# Designing a minibinder for a halobacterial UspA protein

Our target is a UspA domain-containing protein from Halobacteria.

Target sequence: MIETILLAIGPSDSDRIDELTQQTIDVAEPTGATVVLAHVISASEYEDEVHNYQEAIDKMGIDLENRDLSPEALARETEPVSEISDRLEEAGVDVEIRAAVGDRAEEIIALAEEVDADNLIVGGRKRSPTGKAVFGSTAQKVLLSSPCPVTYVRSGTV

Starting binder sequence: EIELDLSEEELFELLEKFLERNPVLYVRREGNIVYVSVPALNMHLIVDEREYGGARRYHVTVPFN

Backbone model:
């Protein structure tokens, strides 16, 4: 029985939105599973966001109205996250967004344990510019260390 | 039946060969055994994870019918 799907979305997934969305719907729709859309922000990326926000205030004198800098708020602003979330909701799939700051593979695996995920969906490039296969360190660690079955989705052209 | 003894790097090179024409893999771990399914080919790999002196090796069985 699949009740919870963890869908891991990274910053490079913008070019595989269609594939990830369709694979997620294909599992979630017949099972009625909830999709937890997980986005991990590295510590350096998170620090850059906070710094850039502070610089905008300092240089332009713009009060950005108590902008929410929580990891989940930043995840919702991230294009692959927002686009996939919207499309899943449009398809009638229950979606929750979770975010974490840290090492992508470690945080994805931890979230899968936390939500008791029954399936973990992750994407990857079709091939490197040189034509050789390139699994990133995040994908390799997740594929070998996930607490639940993993669906790995290769996108189209690099 | 084909049997291979691979490093981690070689294992992922093998998985990439399947992904060149088949965009989806299913991967499941039970203890030291990793099952890799290639649904487009109706095919499974049985991957036995072994450790020799701190180095990990993967004994891969590929059904051949």
């Amino acid at each position: 029985m699949i009740e919870t799907i963890l869908l891991a979305i990274g910053p490079s997934d913008s070019d595989r939105i269609d594939e990830l969305t369709q694979q997620t719907i294909d599992v979630a729709e017949p099972t009625g599973a909830t999709v937890v859309l997980a986005h991990v922000i590295s510590a350096s990326e998170y620090e850059d966001e906070v710094h850039n926000y502070q610089e905008a205030i300092d240089k332009m004198g713009i009060d950005l109205e108590n902008r929410d800098l929580s990891p989940e708020a930043l995840a919702r602003e991230t294009e692959p996250v927002s686009e996939i979330s919207d499309r899943l909701e449009e398809a009638g799939v229950d979606v929750e967004i979770r975010a974490a700051v840290g090492d992508r593979a470690e945080e994805i695996i931890a979230l899968a344990e936390e939500v008791d995920a029954d399936n973990l969906i992750v994407g990857g490039r079709k091939r490197s510019p040189t034509g050789k296969a390139v699994f990133g360190s995040t994908a390799q660690k997740v594929l070998l260390s996930s607490p639940c079955p993993v669906t790995y989705v290769r996108s189209g052209t690099v | 039946e084909i049997e291979l003894d691979l490093s981690e790097e070689e294992l992922f090179e093998l998985l990439e060969k399947f992904l060149e024409r088949n965009p989806v893999l299913y991967v499941r771990r039970e203890g030291n055994i990793v099952y890799v399914s290639v649904p487009a080919l109706n095919m499974h790999l049985i991957v036995d994870e072994r450790e020799y002196g701190g180095a990990r090796r993967y004994h891969v069985t590929v059904p051949f019918n």

All structures and changes in binding here are computed predictions, and none has been checked by measurement.

## The paired strand and the helix beside it

We begin with two binder substitutions, N22A and Y26H, and together they are predicted to be helpful. Loop position 22 makes no lasting contact with the target in either form. Position 26 lies on the binder's second strand, which pairs with a target strand. The tyrosine rests against target T151, while the histidine both rests there and forms a hydrogen bond to it. Binder L25 also settles against target Y152. That polar fit may explain the gain, although we cannot separate the two substitutions. Both enter the running best.

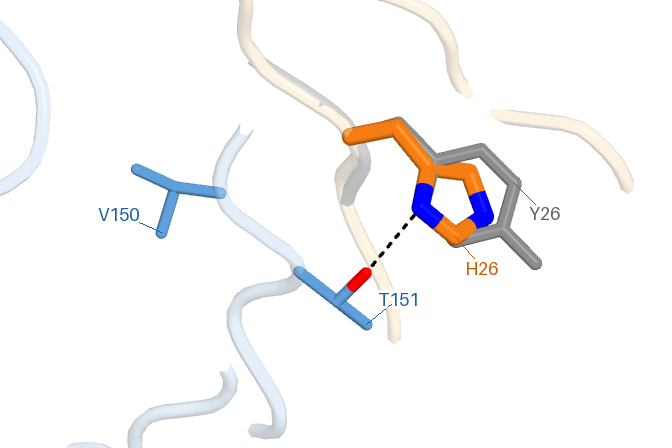
Y26H beside target V150 and T151, with the old side chain in gray, the new one in orange and target residues in blue. Only one of the repeated predictions is pictured each time, with dashes for its possible hydrogen bonds; only those that persist from model to model count as bonds in the text.

Next come F12Q and P23V, a large predicted loss. F12, on the binder's first helix, nestles among target F135, Q140, L143 and L144. Glutamine gives up that packing for a contact with target G136 and a backbone hydrogen bond with Q140. In the loop, V23 keeps proline's backbone bond to target R154 and adds a contact with target E19. The likelier cause is therefore a polar side chain in a largely hydrophobic site.

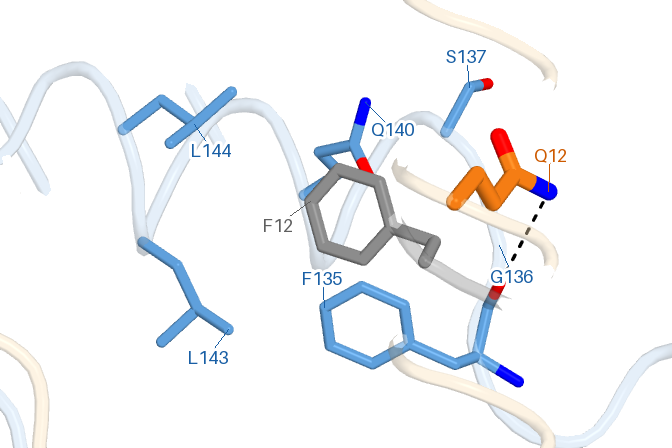
F12Q among target F135, G136, Q140, L143 and L144.

What about F12Y with V27W? This pair is expected to reduce affinity. Tyrosine still lies against target F135 and Q140, but no longer against L143 and L144. On the strand, W27 preserves valine's packing with target L143 and its backbone pairing with V150, and adds a hydrogen bond to the L143 backbone. Either the added hydroxyl or the bulky tryptophan could be unsettling the fit around the leucines, and neither is kept.

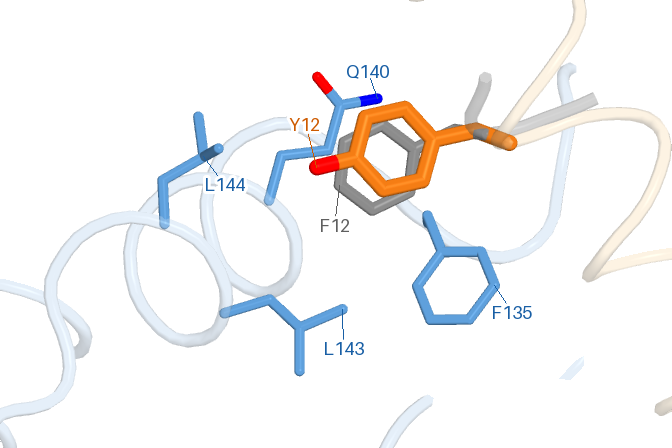
F12Y with target F135, Q140, L143 and L144.

The next step combines H26T and R50D and is predicted to be harmless, with no clear benefit. Threonine stays against target T151 without the histidine's hydrogen bond, and position 50, on the fourth strand, has no stable target partner either way. Binder E16 also loses its salt bridge to target R154. Neither bond seems essential, then, and the running best stays as it is.

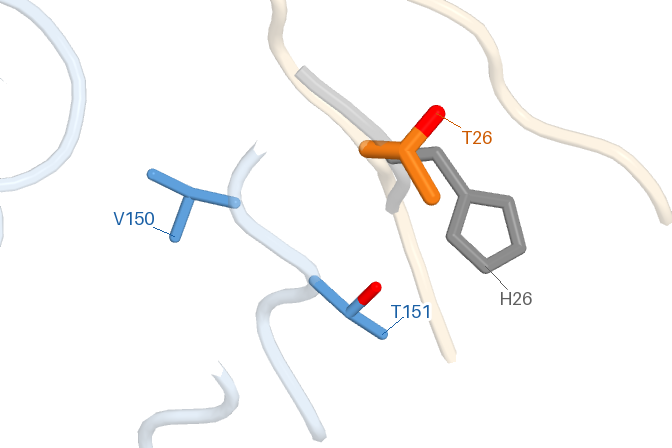
H26T next to target V150 and T151.

## Along the helix and around its edges

Now we change two helix residues, with L11K and L15M, and the prediction is strongly harmful. Beforehand, L15 leans on target F135, while L11 has no consistent contact with the target. Afterward, the binder cannot be placed reliably, so we have no new contacts to interpret. Lysine might disturb the binder's own core, or methionine might fit F135 poorly, but those are guesses.

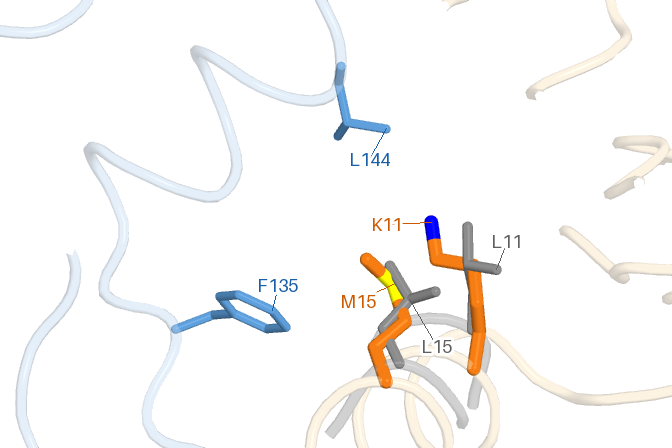
L15M and L11K, shown with target F135 and L144.

Pairing E8M with F12N is expected to reduce affinity sharply. Near the start of the helix, position 8 shifts from target L144 to Q140. N12 touches target F135 and forms hydrogen bonds to its backbone and to Q140, but lacks phenylalanine's contacts with L143 and L144. It appears that new hydrogen bonds are poor compensation for leaving those leucines.

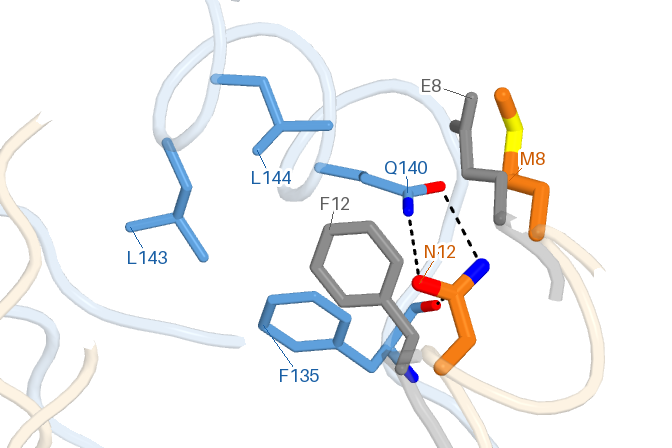
F12N and E8M near target F135, Q140, L143 and L144.

With V24F and Y58T, we get a predicted loss. On the second strand, V24 only grazes the target, whereas phenylalanine packs against target Q23 and T151. On the fifth strand, threonine loses the tyrosine's faint touch on target L144. Around target R154, the salt bridge from binder E16 gives way to backbone hydrogen bonds involving E20 and A22. These contacts do not readily explain the loss.

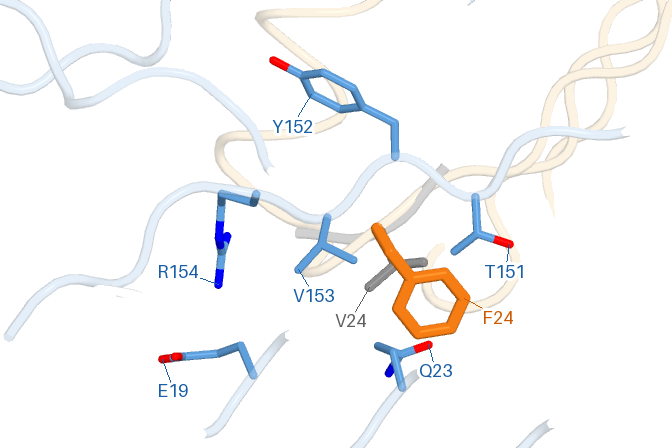
V24F with target Q23, T151, Y152 and V153.

E16Y and Y58F follow, leaving predicted affinity about where it was. At helix position 16, tyrosine trades the salt bridge with target R154 for packing against R127 and V134. F58 brushes target L144 just as the tyrosine does. Position 16 seems able to use different partners, and the hydroxyl at 58 looks dispensable. We carry neither substitution forward.

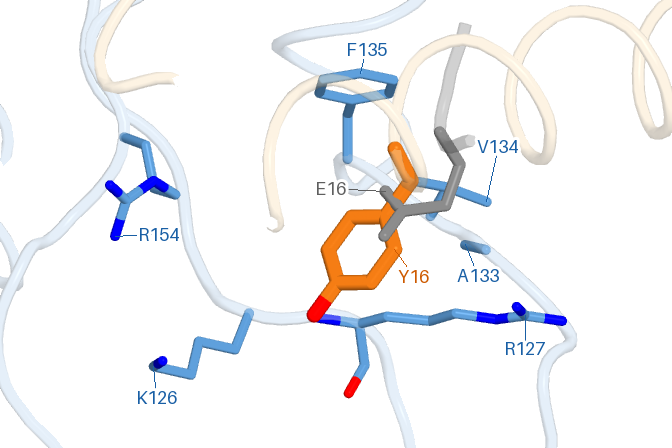
E16Y amid target R127, V134, F135 and R154.

Our next step, E1H with E8K, is expected to enhance affinity. The binder's first residue makes no persistent contact before or after. At position 8, glutamate lies against target L144, and lysine lies against Q140 instead. Further away, binder A22 gains a backbone hydrogen bond with target R154 and V24 meets target V153, while the E16 salt bridge disappears. Both substitutions remove a negative charge, which may suit a target that is acidic overall, but we cannot credit either alone. They join N22A and Y26H in the running best.

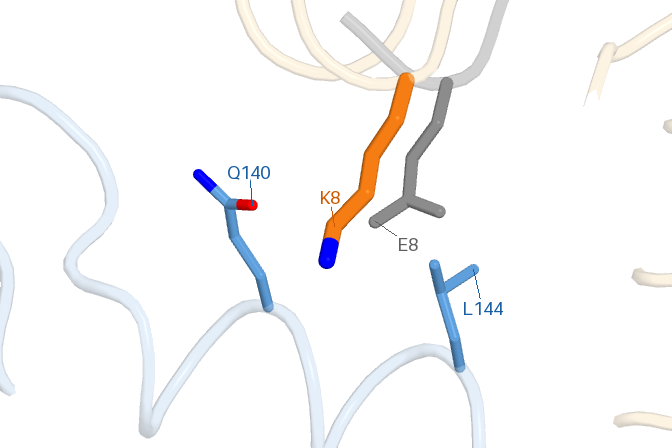
E8K beside target Q140 and L144.

## The surfaces facing T151 and F135

Turning to the strands, we try H26D and V47I, which are predicted to be harmful. Aspartate retains a hydrogen bond to target T151 but loses the histidine's packing there. Position 47, on the fourth strand, has no regular target contact with either side chain. Several other contacts fade, including that of binder A22 with target R154. Recall that threonine, which packs without the bond, is tolerated. So packing may matter more at 26 than the bond does, or the negative charge may be unwelcome.

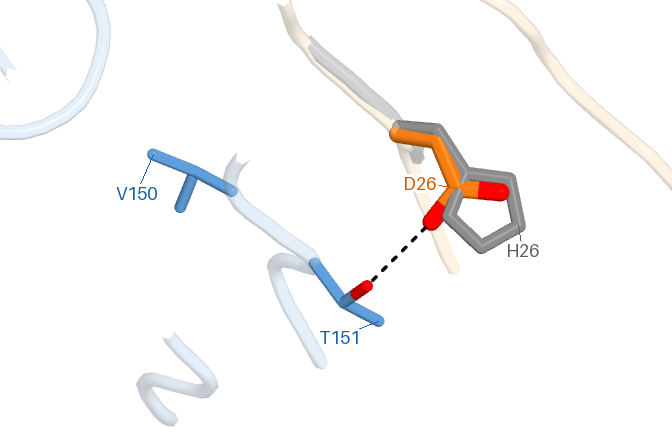
H26D alongside target V150 and T151.

Suppose we swap two helix side chains, through F12L and L15F. The result is a large predicted loss. F15 contacts target F135 as the leucine does, and L12 reaches F135 and Q140 but misses L143 and L144. Binder E16 also leaves target V134 and F135 and returns to R154. The composition is unchanged, so placement seems to matter: a ring one turn along the helix apparently cannot stand in for the ring at 12.

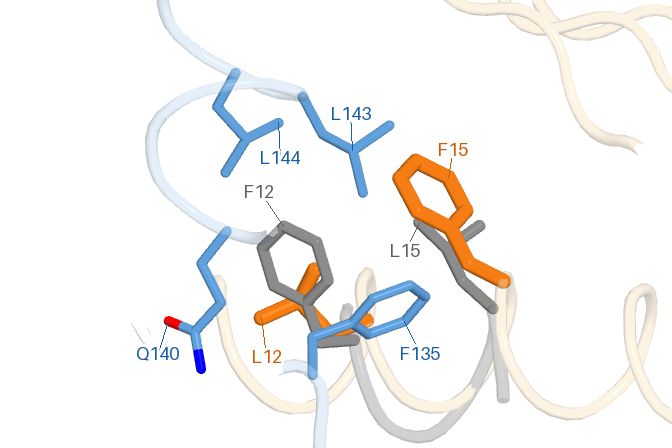
F12L and L15F with target F135, Q140, L143 and L144.

Farther down the helix, E16V and E20F are expected to reduce affinity. In the running best, E16 lies against target V134 and F135 and bonds to the F135 backbone, while E20 forms a salt bridge with target K132. Valine packs along target A133, V134 and F135, and phenylalanine meets K126, R127 and A133, but both polar links are gone. So are the contacts of binder A22 with R154 and V24 with V153. Extra hydrophobic surface may be a poor trade along this positively charged stretch of the target.

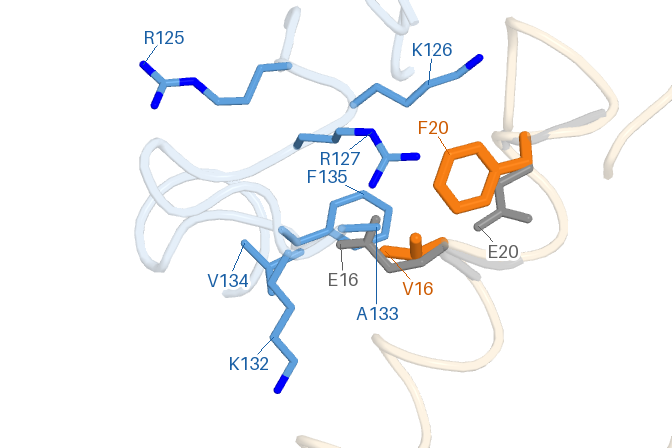
E16V and E20F near target K126, R127, K132, A133, V134 and F135.

Now consider E16S with L19Y, a combination predicted to be very harmful. Serine keeps only a contact with target F135. The original L19 sits among target R125, F135 and Y152, with a backbone hydrogen bond to R154. Tyrosine leaves R125, adds packing against V153 and R154, and bonds to the backbones of target G124, V153 and R154. That looks richer, so the contacts alone do not explain the outcome. Perhaps the site prefers a compact, nonpolar side chain, though the shortened residue 16 may share the blame.

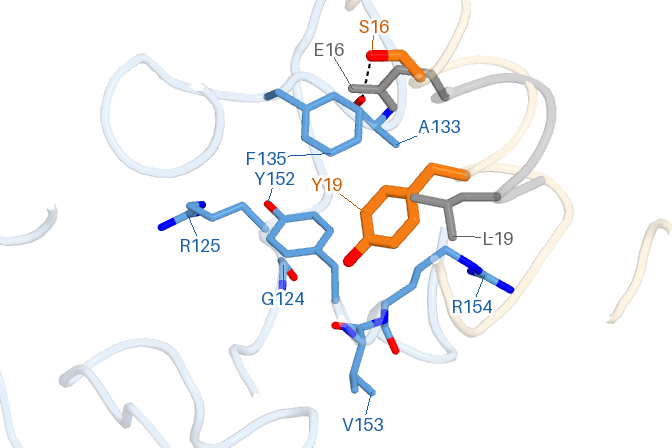
L19Y and E16S among target G124, R125, F135, Y152, V153 and R154.

## The ends of the paired strand

L19K together with R29Y brings a steep predicted loss. Lysine remains against target F135 and Y152 and forms hydrogen bonds to Y152 and the V134 backbone, but holding a charge beside those rings may be costly. At the end of the second strand, R29 bonds to the backbone of target L144. Tyrosine bonds to the L143 backbone instead and spreads over S146, C148, P149 and V150. Binder K8 also loses target Q140, and A22 loses R154. Either substitution could be responsible.

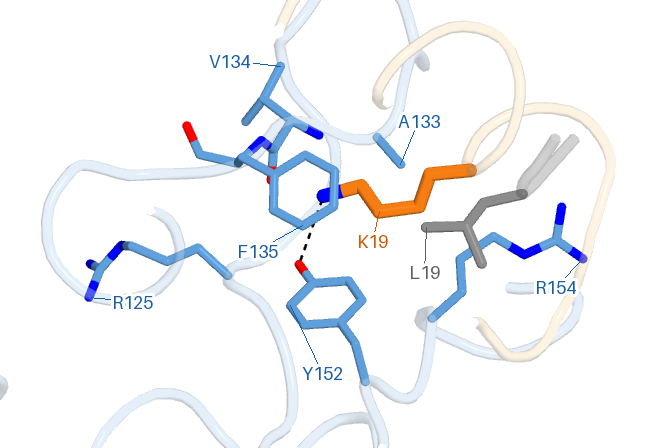
L19K with target R125, V134, F135 and Y152.

How do K8T and R29W fare? They are expected to reduce affinity greatly. Threonine lets go of target Q140 and only skims L144. Tryptophan lies against L144 but, like the tyrosine, moves its hydrogen bond to the L143 backbone. At the strand's other end, binder A22 and V24 lose target R154 and V153. Both aromatic replacements thus accompany large losses, suggesting that a flexible arginine suits this spot, although neither is tested alone.

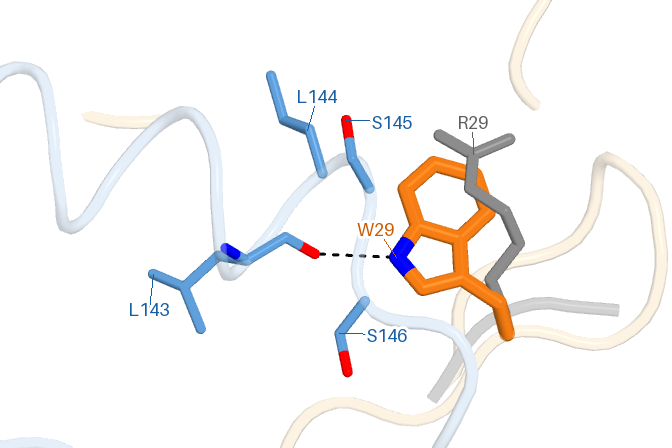
R29W beside target L143, L144, S145 and S146.

We then take K8Q with V24M, and the predicted effect is roughly neutral. Glutamine forms a hydrogen bond to target Q140 and rests on L144. Methionine keeps valine's contact with target Q23 but drops V153. A positive charge at position 8 therefore seems unnecessary, since a long, neutral, polar side chain serves about as well in this pairing. The running best is unchanged.

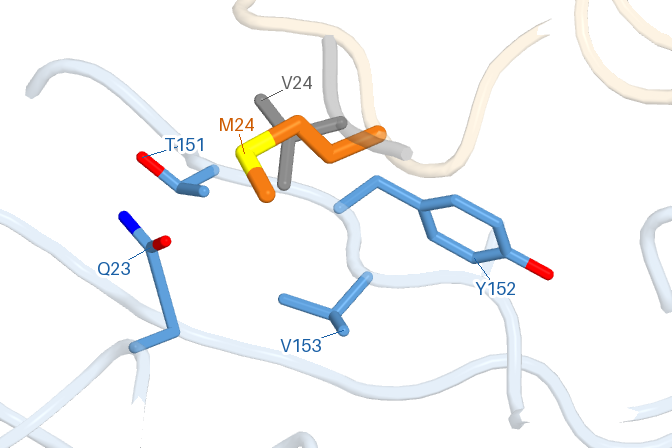
V24M near target Q23, T151, Y152 and V153.

## The interface as a whole

The best design overall carries E1H, E8K, N22A and Y26H. It represents a large predicted gain over the start, and its interface is modelled with confidence.

Final binder sequence: HIELDLSKEELFELLEKFLERAPVLHVRREGNIVYVSVPALNMHLIVDEREYGGARRYHVTVPFN

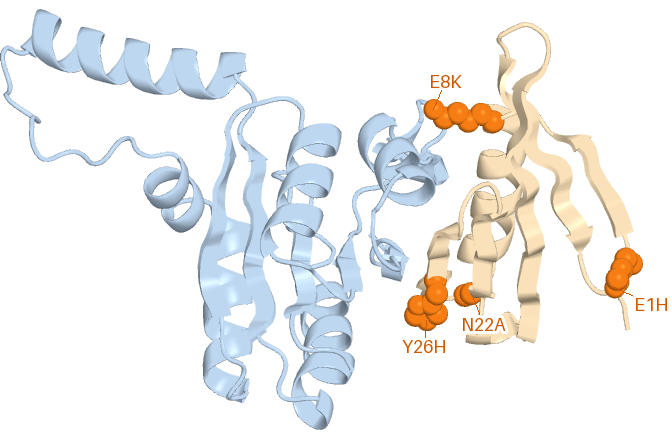
The whole final complex, with the target in pale blue, the binder in pale orange and the side chains that differ from the start as orange spheres.

So what does this target want? Because every step changes two residues, our lessons about single positions are inferences. On the binder's helix, the predictions favor a hydrophobic face: phenylalanine at 12 spanning target F135, Q140, L143 and L144, leucine at 15 against F135, and leucine at 19 against F135 and Y152. Around that face they favor lysine or glutamine at 8, near target Q140, and retaining the glutamates at 16 and 20, though tyrosine is tolerated at 16.

Along the binder's loop and strand, they favor backbone pairing from positions 23, 25 and 27 to target R154, Y152 and V150. The preferred side chains are valine or methionine at 24, histidine or threonine at 26 against target T151, valine at 27 against L143, and arginine at 29 reaching the L144 backbone.

The predictions argue against replacing F12, placing polar or charged groups at 19, using aspartate at 26, and adding bulky rings at 24, 27 or 29. Above all, they favor preserving the hydrophobic fit and the strand pairing over simply collecting more contacts.